User: The site on the Hpt domain protein from Coxiella is a largely helical surface where leucines and aromatic rings lie among glutamates and lysines. How does a binder cover the oily groups while accommodating the charges? Here are the target and an 84-residue minibinder.

Target: MTKSIDWQMLLKLTNNKPELAEELLALFASELPALRDGINAAFDKADWKEMKNQVHKLHGSCCYTGTPHLKHLSQELEEALKLRNHGAVPLFLERLNSEIQRVLNAIQQENYAHDSF

Starting binder: NEEEIREIFEPIPFEDMEYLVELAAEYARTHPENKEILHRVLKDVLRNAIREFMRRIDDMSPEEVLRRLDLFSQLAEILEELAN

Structure prediction before any mutation:
Amino acid sequence: MTKSIDWQMLLKLTNNKPELAEELLALFASELPALRDGINAAFDKADWKEMKNQVHKLHGSCCYTGTPHLKHLSQELEEALKLRNHGAVPLFLERLNSEIQRVLNAIQQENYAHDSF
Amino acid sequence: NEEEIREIFEPIPFEDMEYLVELAAEYARTHPENKEILHRVLKDVLRNAIREFMRRIDDMSPEEVLRRLDLFSQLAEILEELAN
Repeated sequence: MTKSIDWQMLLKLTNNKPELAEELLALFASELPALRDGINAAFDKADWKEMKNQVHKLHGSCCYTGTPHLKHLSQELEEALKLRNHGAVPLFLERLNSEIQRVLNAIQQENYAHDSF
Repeated sequence: NEEEIREIFEPIPFEDMEYLVELAAEYARTHPENKEILHRVLKDVLRNAIREFMRRIDDMSPEEVLRRLDLFSQLAEILEELAN
């Protein structure tokens, strides 16, 4: 199973600056619930265009926050939406929501000691 | 004195972050007496820049994203130097 957070990838992206890497991850965690809620609200309305836009935003953020499994799941959901394969969307969304929670839990555990930069 | 330093750096728009990094490095070199204040201001500026980056990321090319991450790293290096 792919790790929820790939810390070594994030360190590499941030030129081995662990405090910067932690700040990126903390800010991602602070934005992630709103992205999740926007994706699910769009799904509830069957607003497939808005859902795709929000999933695309999530996927973009995952490229640079060391979250490879969430990136993969967001890519799968985005592809299903691009292909108008709306029958597959509920399963992909369920997997995405589960991984979002797993990422949030992992960030909370890793961010226990940090109050500031 | 902190308000004066914030007025220098906080108005610099996201589009001009290369300029911001250059100015921060020059200010740190020429005003060592303001080291602690500068650290506090630039930390806030970096945090706000990262938030704006995340809001714009879906409109950026991969090359622009990597350039921005490099600029964040450069600013973090300045912050580390100021903390010493």

Advisor: All structures and binding effects here are computed, not measured. Each round changes the binder and compares it with the parent sequence, meaning the best design so far. The binder faces the target with helices 3 and 4.

User: What does R47I do, in helix 3?

Advisor: The modelled interaction gets weaker. R47 lies against target E23 and L27 and forms a salt bridge with E23. Isoleucine cannot pair with that charge, a plausible cause, though the variant has no reliable pose to inspect.

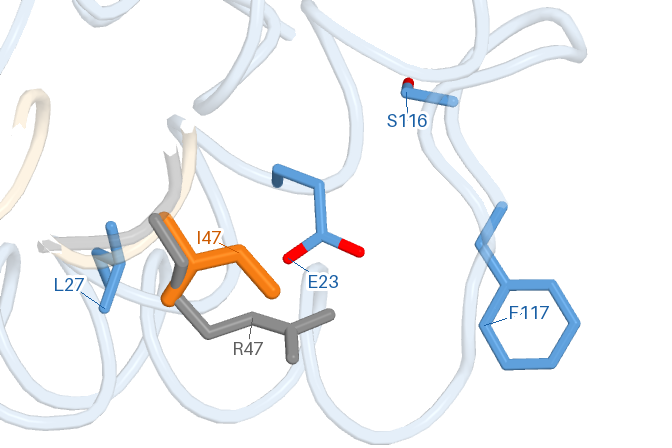
R47I near target E23 and L27, with the old side chain gray, the new one orange and target residues blue. Dashes in these pictures mark polar contacts in a single prediction; the text follows the consensus of the predictions, so the two can differ.

User: And M54L, in the same helix?

Advisor: It brings a large predicted gain. Methionine touches target L24 and F28; leucine keeps both and adds L27. Its branched, less flexible side chain probably fits this hydrophobic patch better. M54L enters the parent sequence.

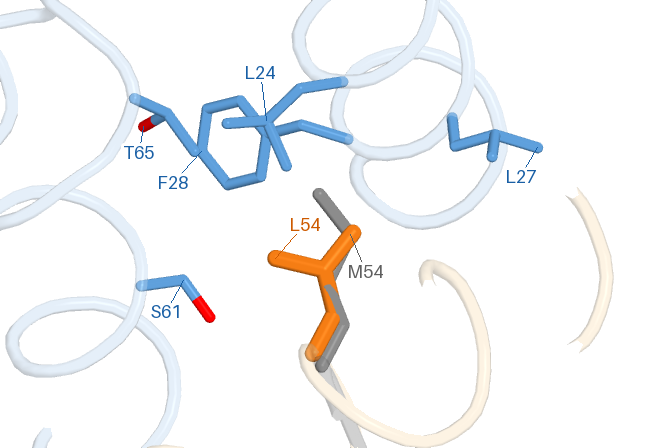
M54L beside target L24, L27 and F28.

User: What about R47Q with F72A?

Advisor: The modelled interface deteriorates sharply. Q47 trades the salt bridge to target E23 for a hydrogen bond. In helix 4, A72 still meets target L20, but offers far less nonpolar surface than phenylalanine. Binder E77 also loses its bridge to target K17. Either change could be responsible.

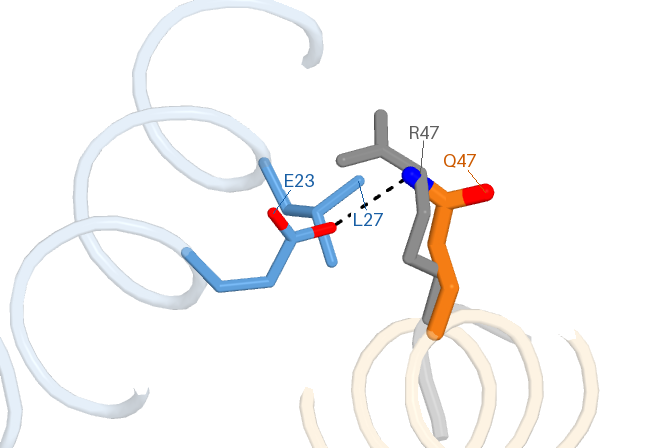
R47Q with target E23 and L27.

User: How do I57H and S73A fare?

Advisor: They make a much poorer predicted binder. I57 rests against target S61 and Y64; the more polar histidine touches G60 and Y64 and hydrogen-bonds to S61. A73 gives up serine's hydrogen bond to the target T14 backbone, and binder L54 loses target F28. The new bond apparently cannot compensate.

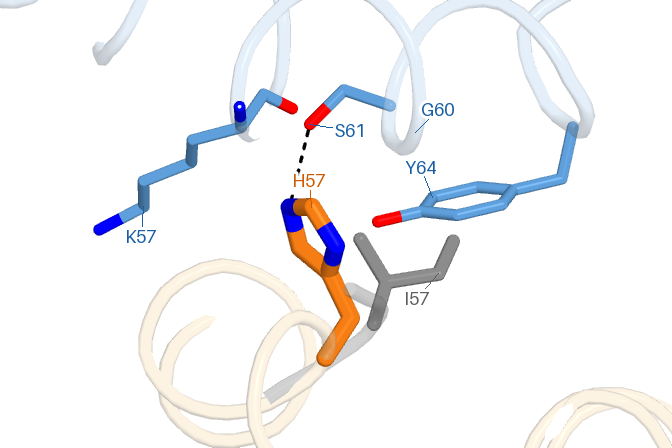
I57H among target G60, S61 and Y64.

User: What happens with R55A and E77Y?

Advisor: There is a large predicted loss. Binder position 55 only grazes the target with either side chain. E77, in helix 4, forms a salt bridge with target K17, which tyrosine hardly reaches. That missing charge pair is a likely contributor, although the changes are not separated.

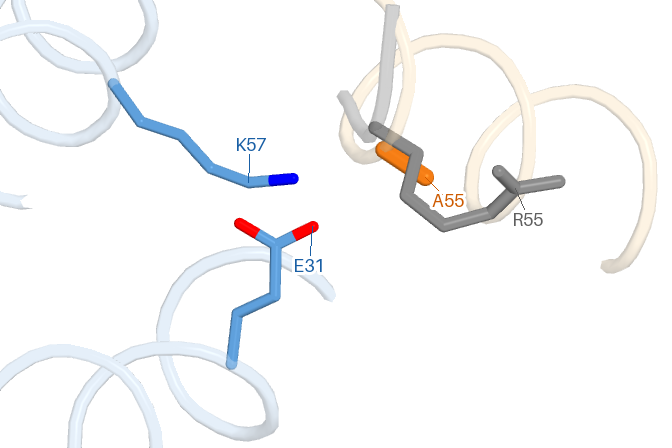
R55A near target E31 and K57.

User: And E77Y paired with I50V?

Advisor: The modelled interaction gets much weaker. In the parent sequence, I50 sits against target E23, L24 and L27. Valine shortens that side chain while tyrosine again removes a charge facing target K17. The variant cannot be placed reliably, so its contacts are unknown.

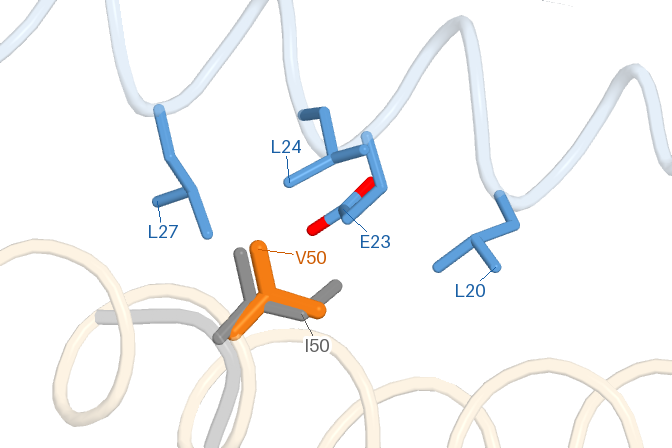
I50V with target L20, E23, L24 and L27.

User: What of the neighbouring changes L46Y and R47T?

Advisor: The predicted loss is large. L46 normally touches target L20, and R47 pairs with target E23. Tyrosine may be too bulky here, and threonine lacks arginine's reach and charge, but no dependable pose is available to check either idea.

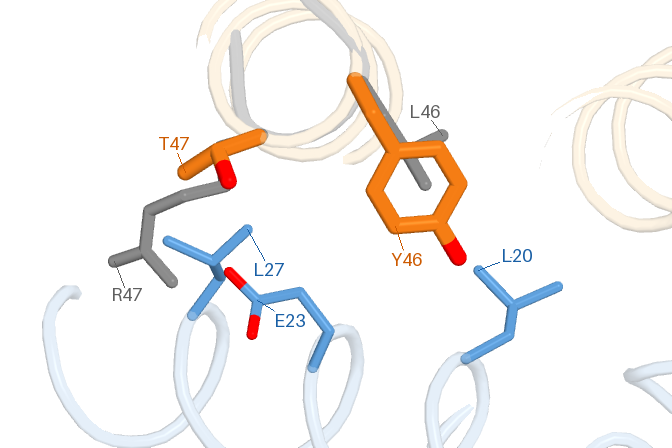
L46Y and R47T overlaid on the parent sequence's pose, near target L20, E23 and L27.

User: How about L46V with I57N?

Advisor: This is a far poorer predicted binder. The shorter V46 loses target L20 and finds no steady partner. N57 stays against target Y64 and hydrogen-bonds to S61, as histidine does. Both results hint that binder position 57 prefers a nonpolar group, though neither isolates it.

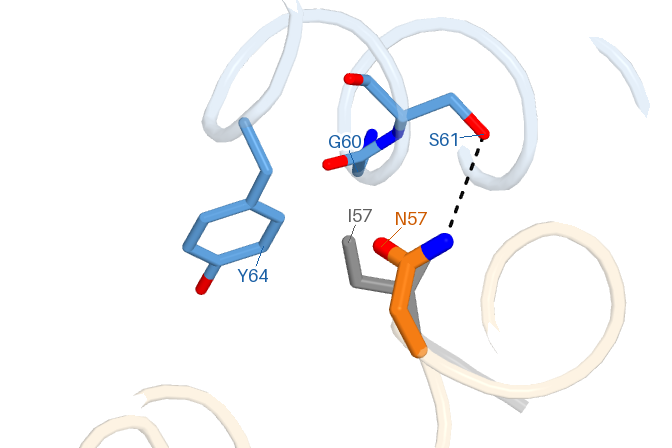
I57N beside target G60, S61 and Y64.

User: What do I50K and L69Y do?

Advisor: The modelled interface deteriorates badly. Lysine puts a charge where I50 meets target L24 and L27, and tyrosine enlarges the helix 4 residue that touches target L13. Burying charge and crowding are both possible costs; the binder's placement is too uncertain to tell.

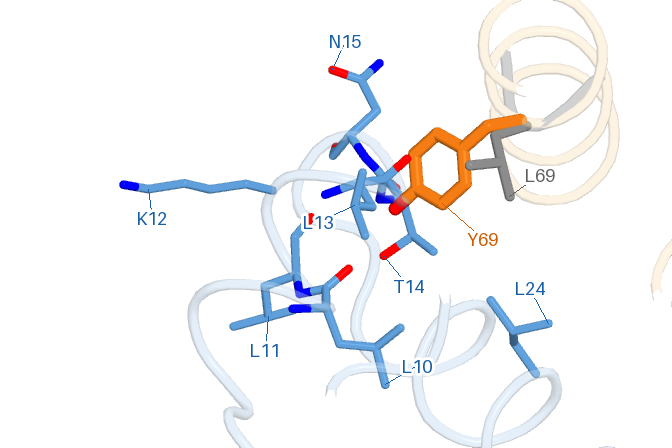
L69Y superimposed on the parent sequence's pose, near target L13, T14 and L24.

User: And R47K with E80Q?

Advisor: They give a predicted loss. K47 still touches target E23 but forms no salt bridge, so positive charge alone seems not to replace arginine. Q80, in helix 4, loses glutamate's bridge to target K17. Elsewhere, binder R55 gains a bridge to target E31, while binder L46 leaves target L20.

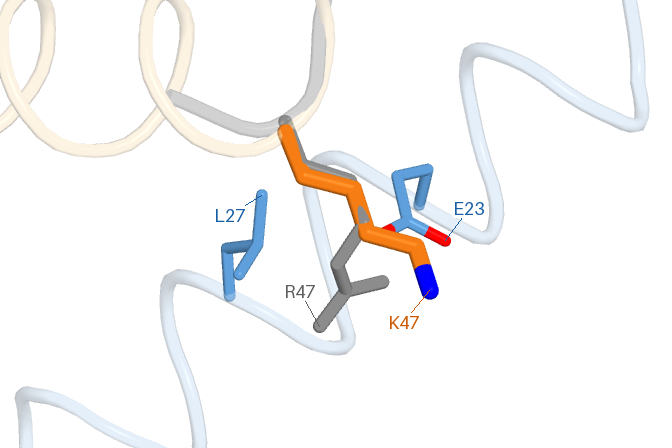
R47K next to target E23 and L27.

User: What follows from I50L and S73A?

Advisor: Predicted binding is about the same, so the parent sequence stays. L50 keeps target E23 and L27 and exchanges L24 for L20, preserving hydrophobic contact. A73 loses the bond to target T14 but settles against N15. The bridge from binder E77 to target K17 also disappears, so it appears dispensable in this setting.

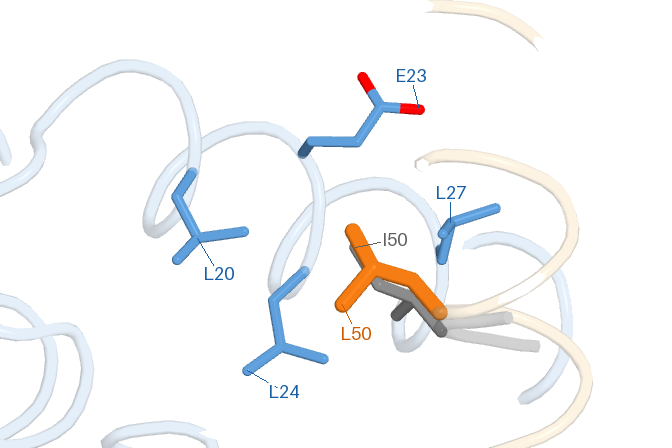
I50L among target L20, E23, L24 and L27.

User: And S73A with N48D?

Advisor: The modelled interaction is essentially unchanged, and neither change is kept. Binder position 48 has no steady target contact before or after, and A73 again swaps the target T14 bond for contact with N15. Alanine looks tolerable here, which points toward histidine as the trouble in the I57H round.

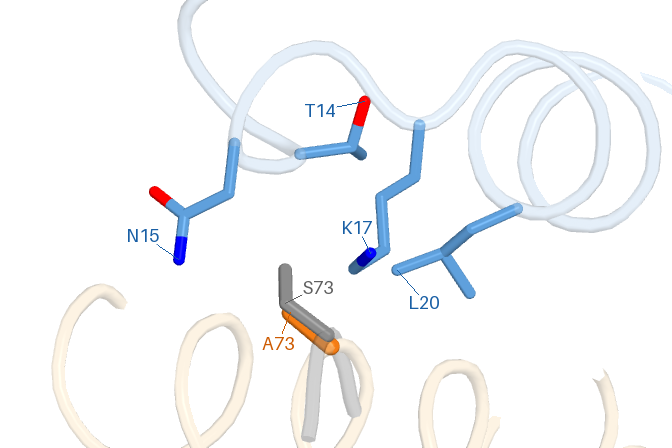
S73A near target T14, N15, K17 and L20.

User: What about L46E and R55K?

Advisor: A large predicted loss results. Binder position 55 remains at the fringe of the interface. E46, however, replaces a hydrophobic contact on target L20 with a negative charge close to target E23, making repulsion a reasonable explanation.

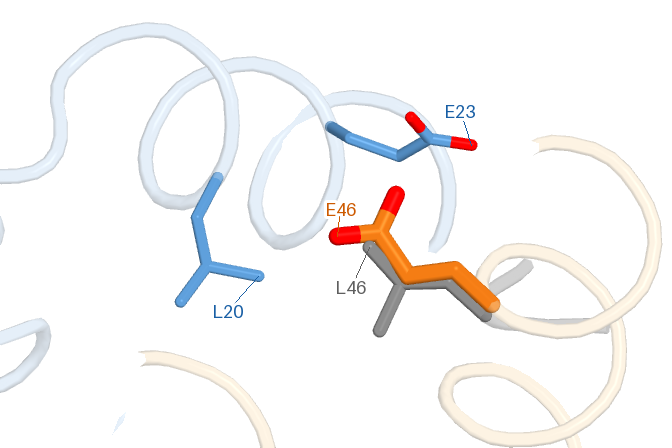
L46E beside target L20 and E23.

User: How does R51Y with R55D compare?

Advisor: It is a poorer predicted binder. R51 lies along target L27, whereas tyrosine contacts E31 instead. D55 gains a salt bridge to target K57. Perhaps that charge pair is worth less than covering the leucine, but the effects cannot be separated.

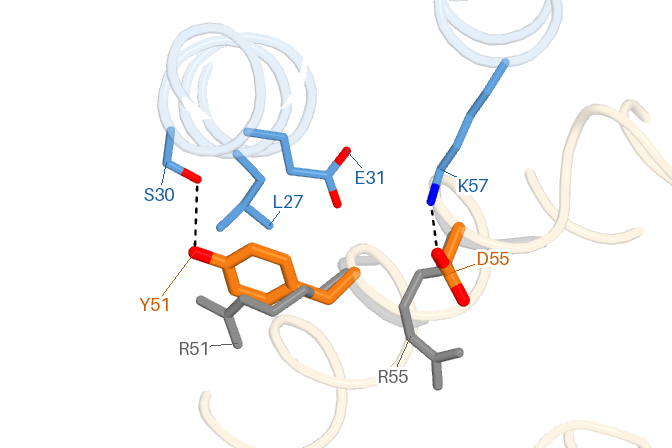
R51Y and R55D with target L27, E31 and K57.

User: And L54Q with L69S?

Advisor: The modelled interaction gets far weaker. L54 normally covers target L24, L27 and F28, and L69 meets target L13. Polar replacements would shed water to face groups that offer no hydrogen bonds, which may explain why no trustworthy pose emerges.

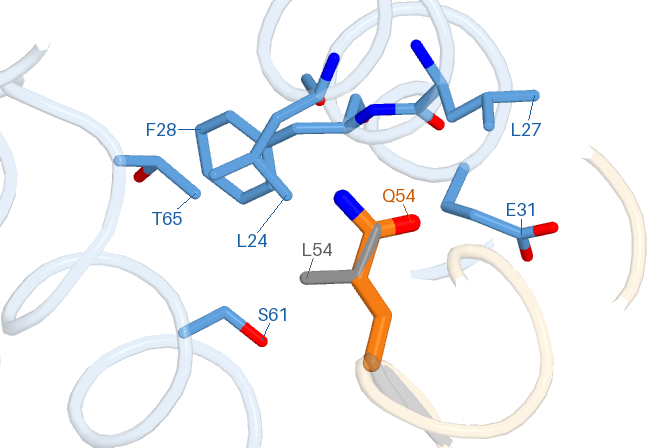
L54Q laid onto the parent sequence's pose, beside target L24, L27 and F28.

User: What do E77D and E80I do in helix 4?

Advisor: The modelled interface improves, and both join the parent sequence. The shorter D77 keeps the salt bridge to target K17. I80 gives up its own bridge to that lysine and lies against target E19 and F117. Binder S73 shifts its hydrogen bonding from target T14 to N15 and K17, binder R55 pairs with target E31, and binder L46 loses target L20. One acid may suffice for the lysine, freeing position 80 for nonpolar contact, though neither change is tested alone.

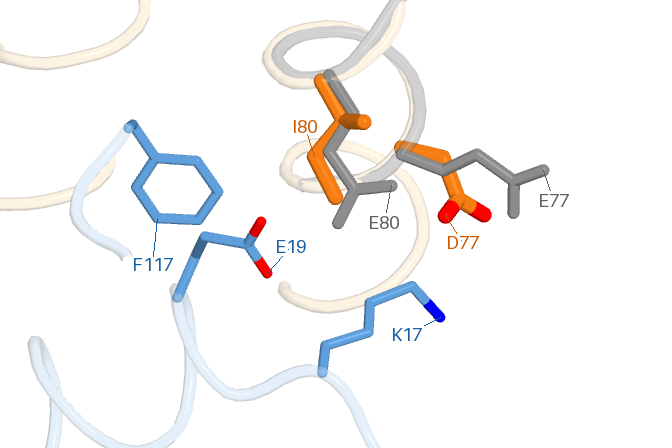
E77D and E80I with target K17, E19 and F117.

User: What about I57V and V65A?

Advisor: Together they yield a predicted gain and are carried forward. V57 keeps target G60 and Y64 but releases S61, and A65, in helix 4, still touches Y64. Binder F53 now reaches target Y64, the binder L54 backbone hydrogen-bonds to target S61, and binder D58 meets target H56, although binder K43 loses its bond to the target F117 backbone. Smaller nonpolar side chains may let the helices settle closer.

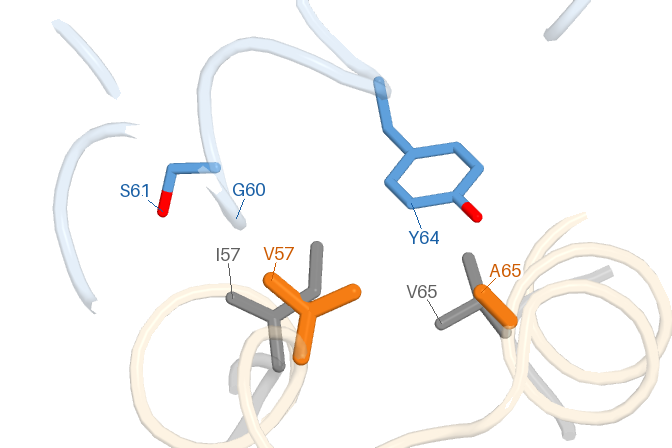
I57V and V65A near target G60, S61 and Y64.

User: And R55H alone?

Advisor: Predicted binding holds level, so arginine stays. Histidine preserves the backbone hydrogen bond to target K57 and also touches and hydrogen-bonds to target E31. The contacts do not explain why those additions bring no benefit.

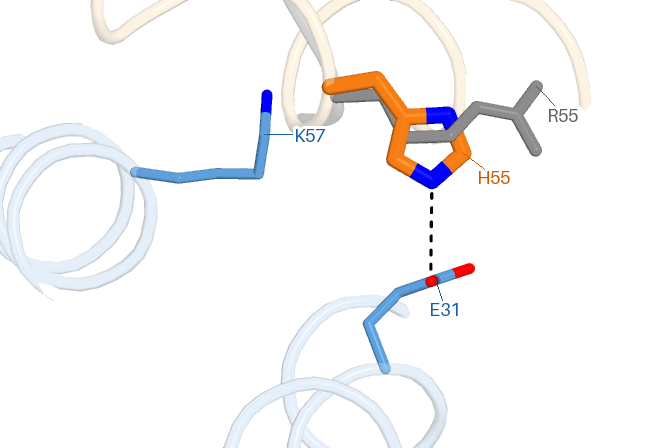
R55H with target E31 and K57.

User: What does A76M do, in helix 4?

Advisor: The modelled interaction is about as strong as before, and the change is not kept. Alanine touches target F117, and methionine extends to E19 and L20 as well. But binder L46 loses target F117 and binder L69 loses target L13, so the effects may cancel.

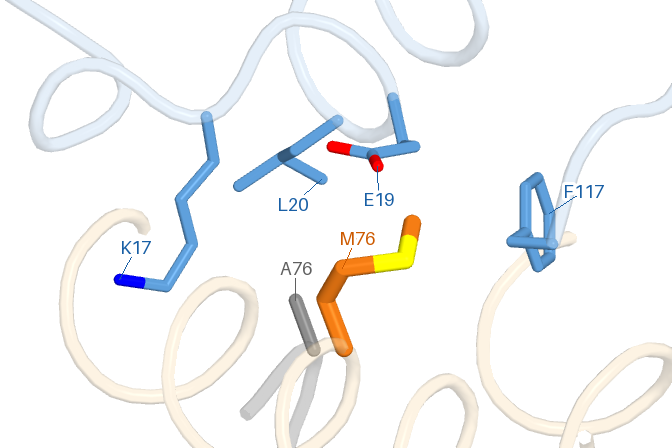
A76M among target E19, L20 and F117.

User: Which design is best overall, and what does this target want?

Advisor: The best carries M54L, I57V, V65A, E77D and E80I, a large predicted gain over the start, with a confidently modelled interface.

Final binder: NEEEIREIFEPIPFEDMEYLVELAAEYARTHPENKEILHRVLKDVLRNAIREFLRRVDDMSPEEALRRLDLFSQLADILIELAN

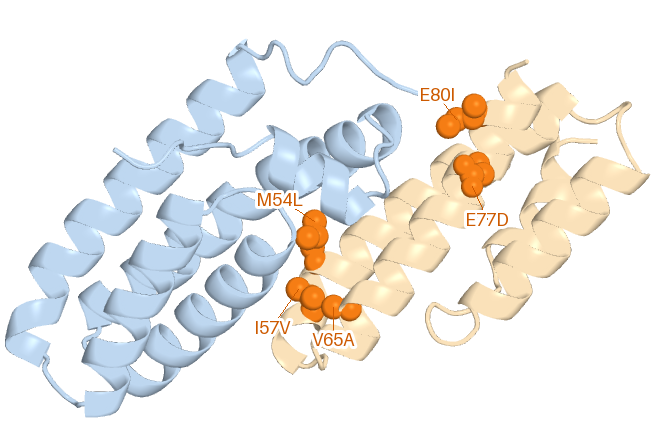
The final complex, with the target pale blue, the binder pale orange and side chains that differ from the start as orange spheres.

The predictions favor a hydrophobic centre on helix 3, with binder I50 and L54 covering the patch formed by target L24, L27 and F28. Leucine at 54 has the clearest support, since it is tested alone. Around target Y64, they favor the small nonpolar pair V57 and A65. Binder L46, L69 and F72 extend the nonpolar cover to target F117, L13 and L20 respectively, though their importance is inferred only from paired changes.

At the edges, they favor arginine at binder position 47 for target E23, and aspartate at 77 for target K17 together with isoleucine at 80 against target F117. Binder positions 48, 55, 73 and 76 appear to allow some variation. The changes to avoid, on these predictions, are replacing R47, placing an acid at 46 near target E23, putting tyrosine at 77, and introducing polar or charged side chains at 50, 54, 57 or 69, even where they offer a new hydrogen bond.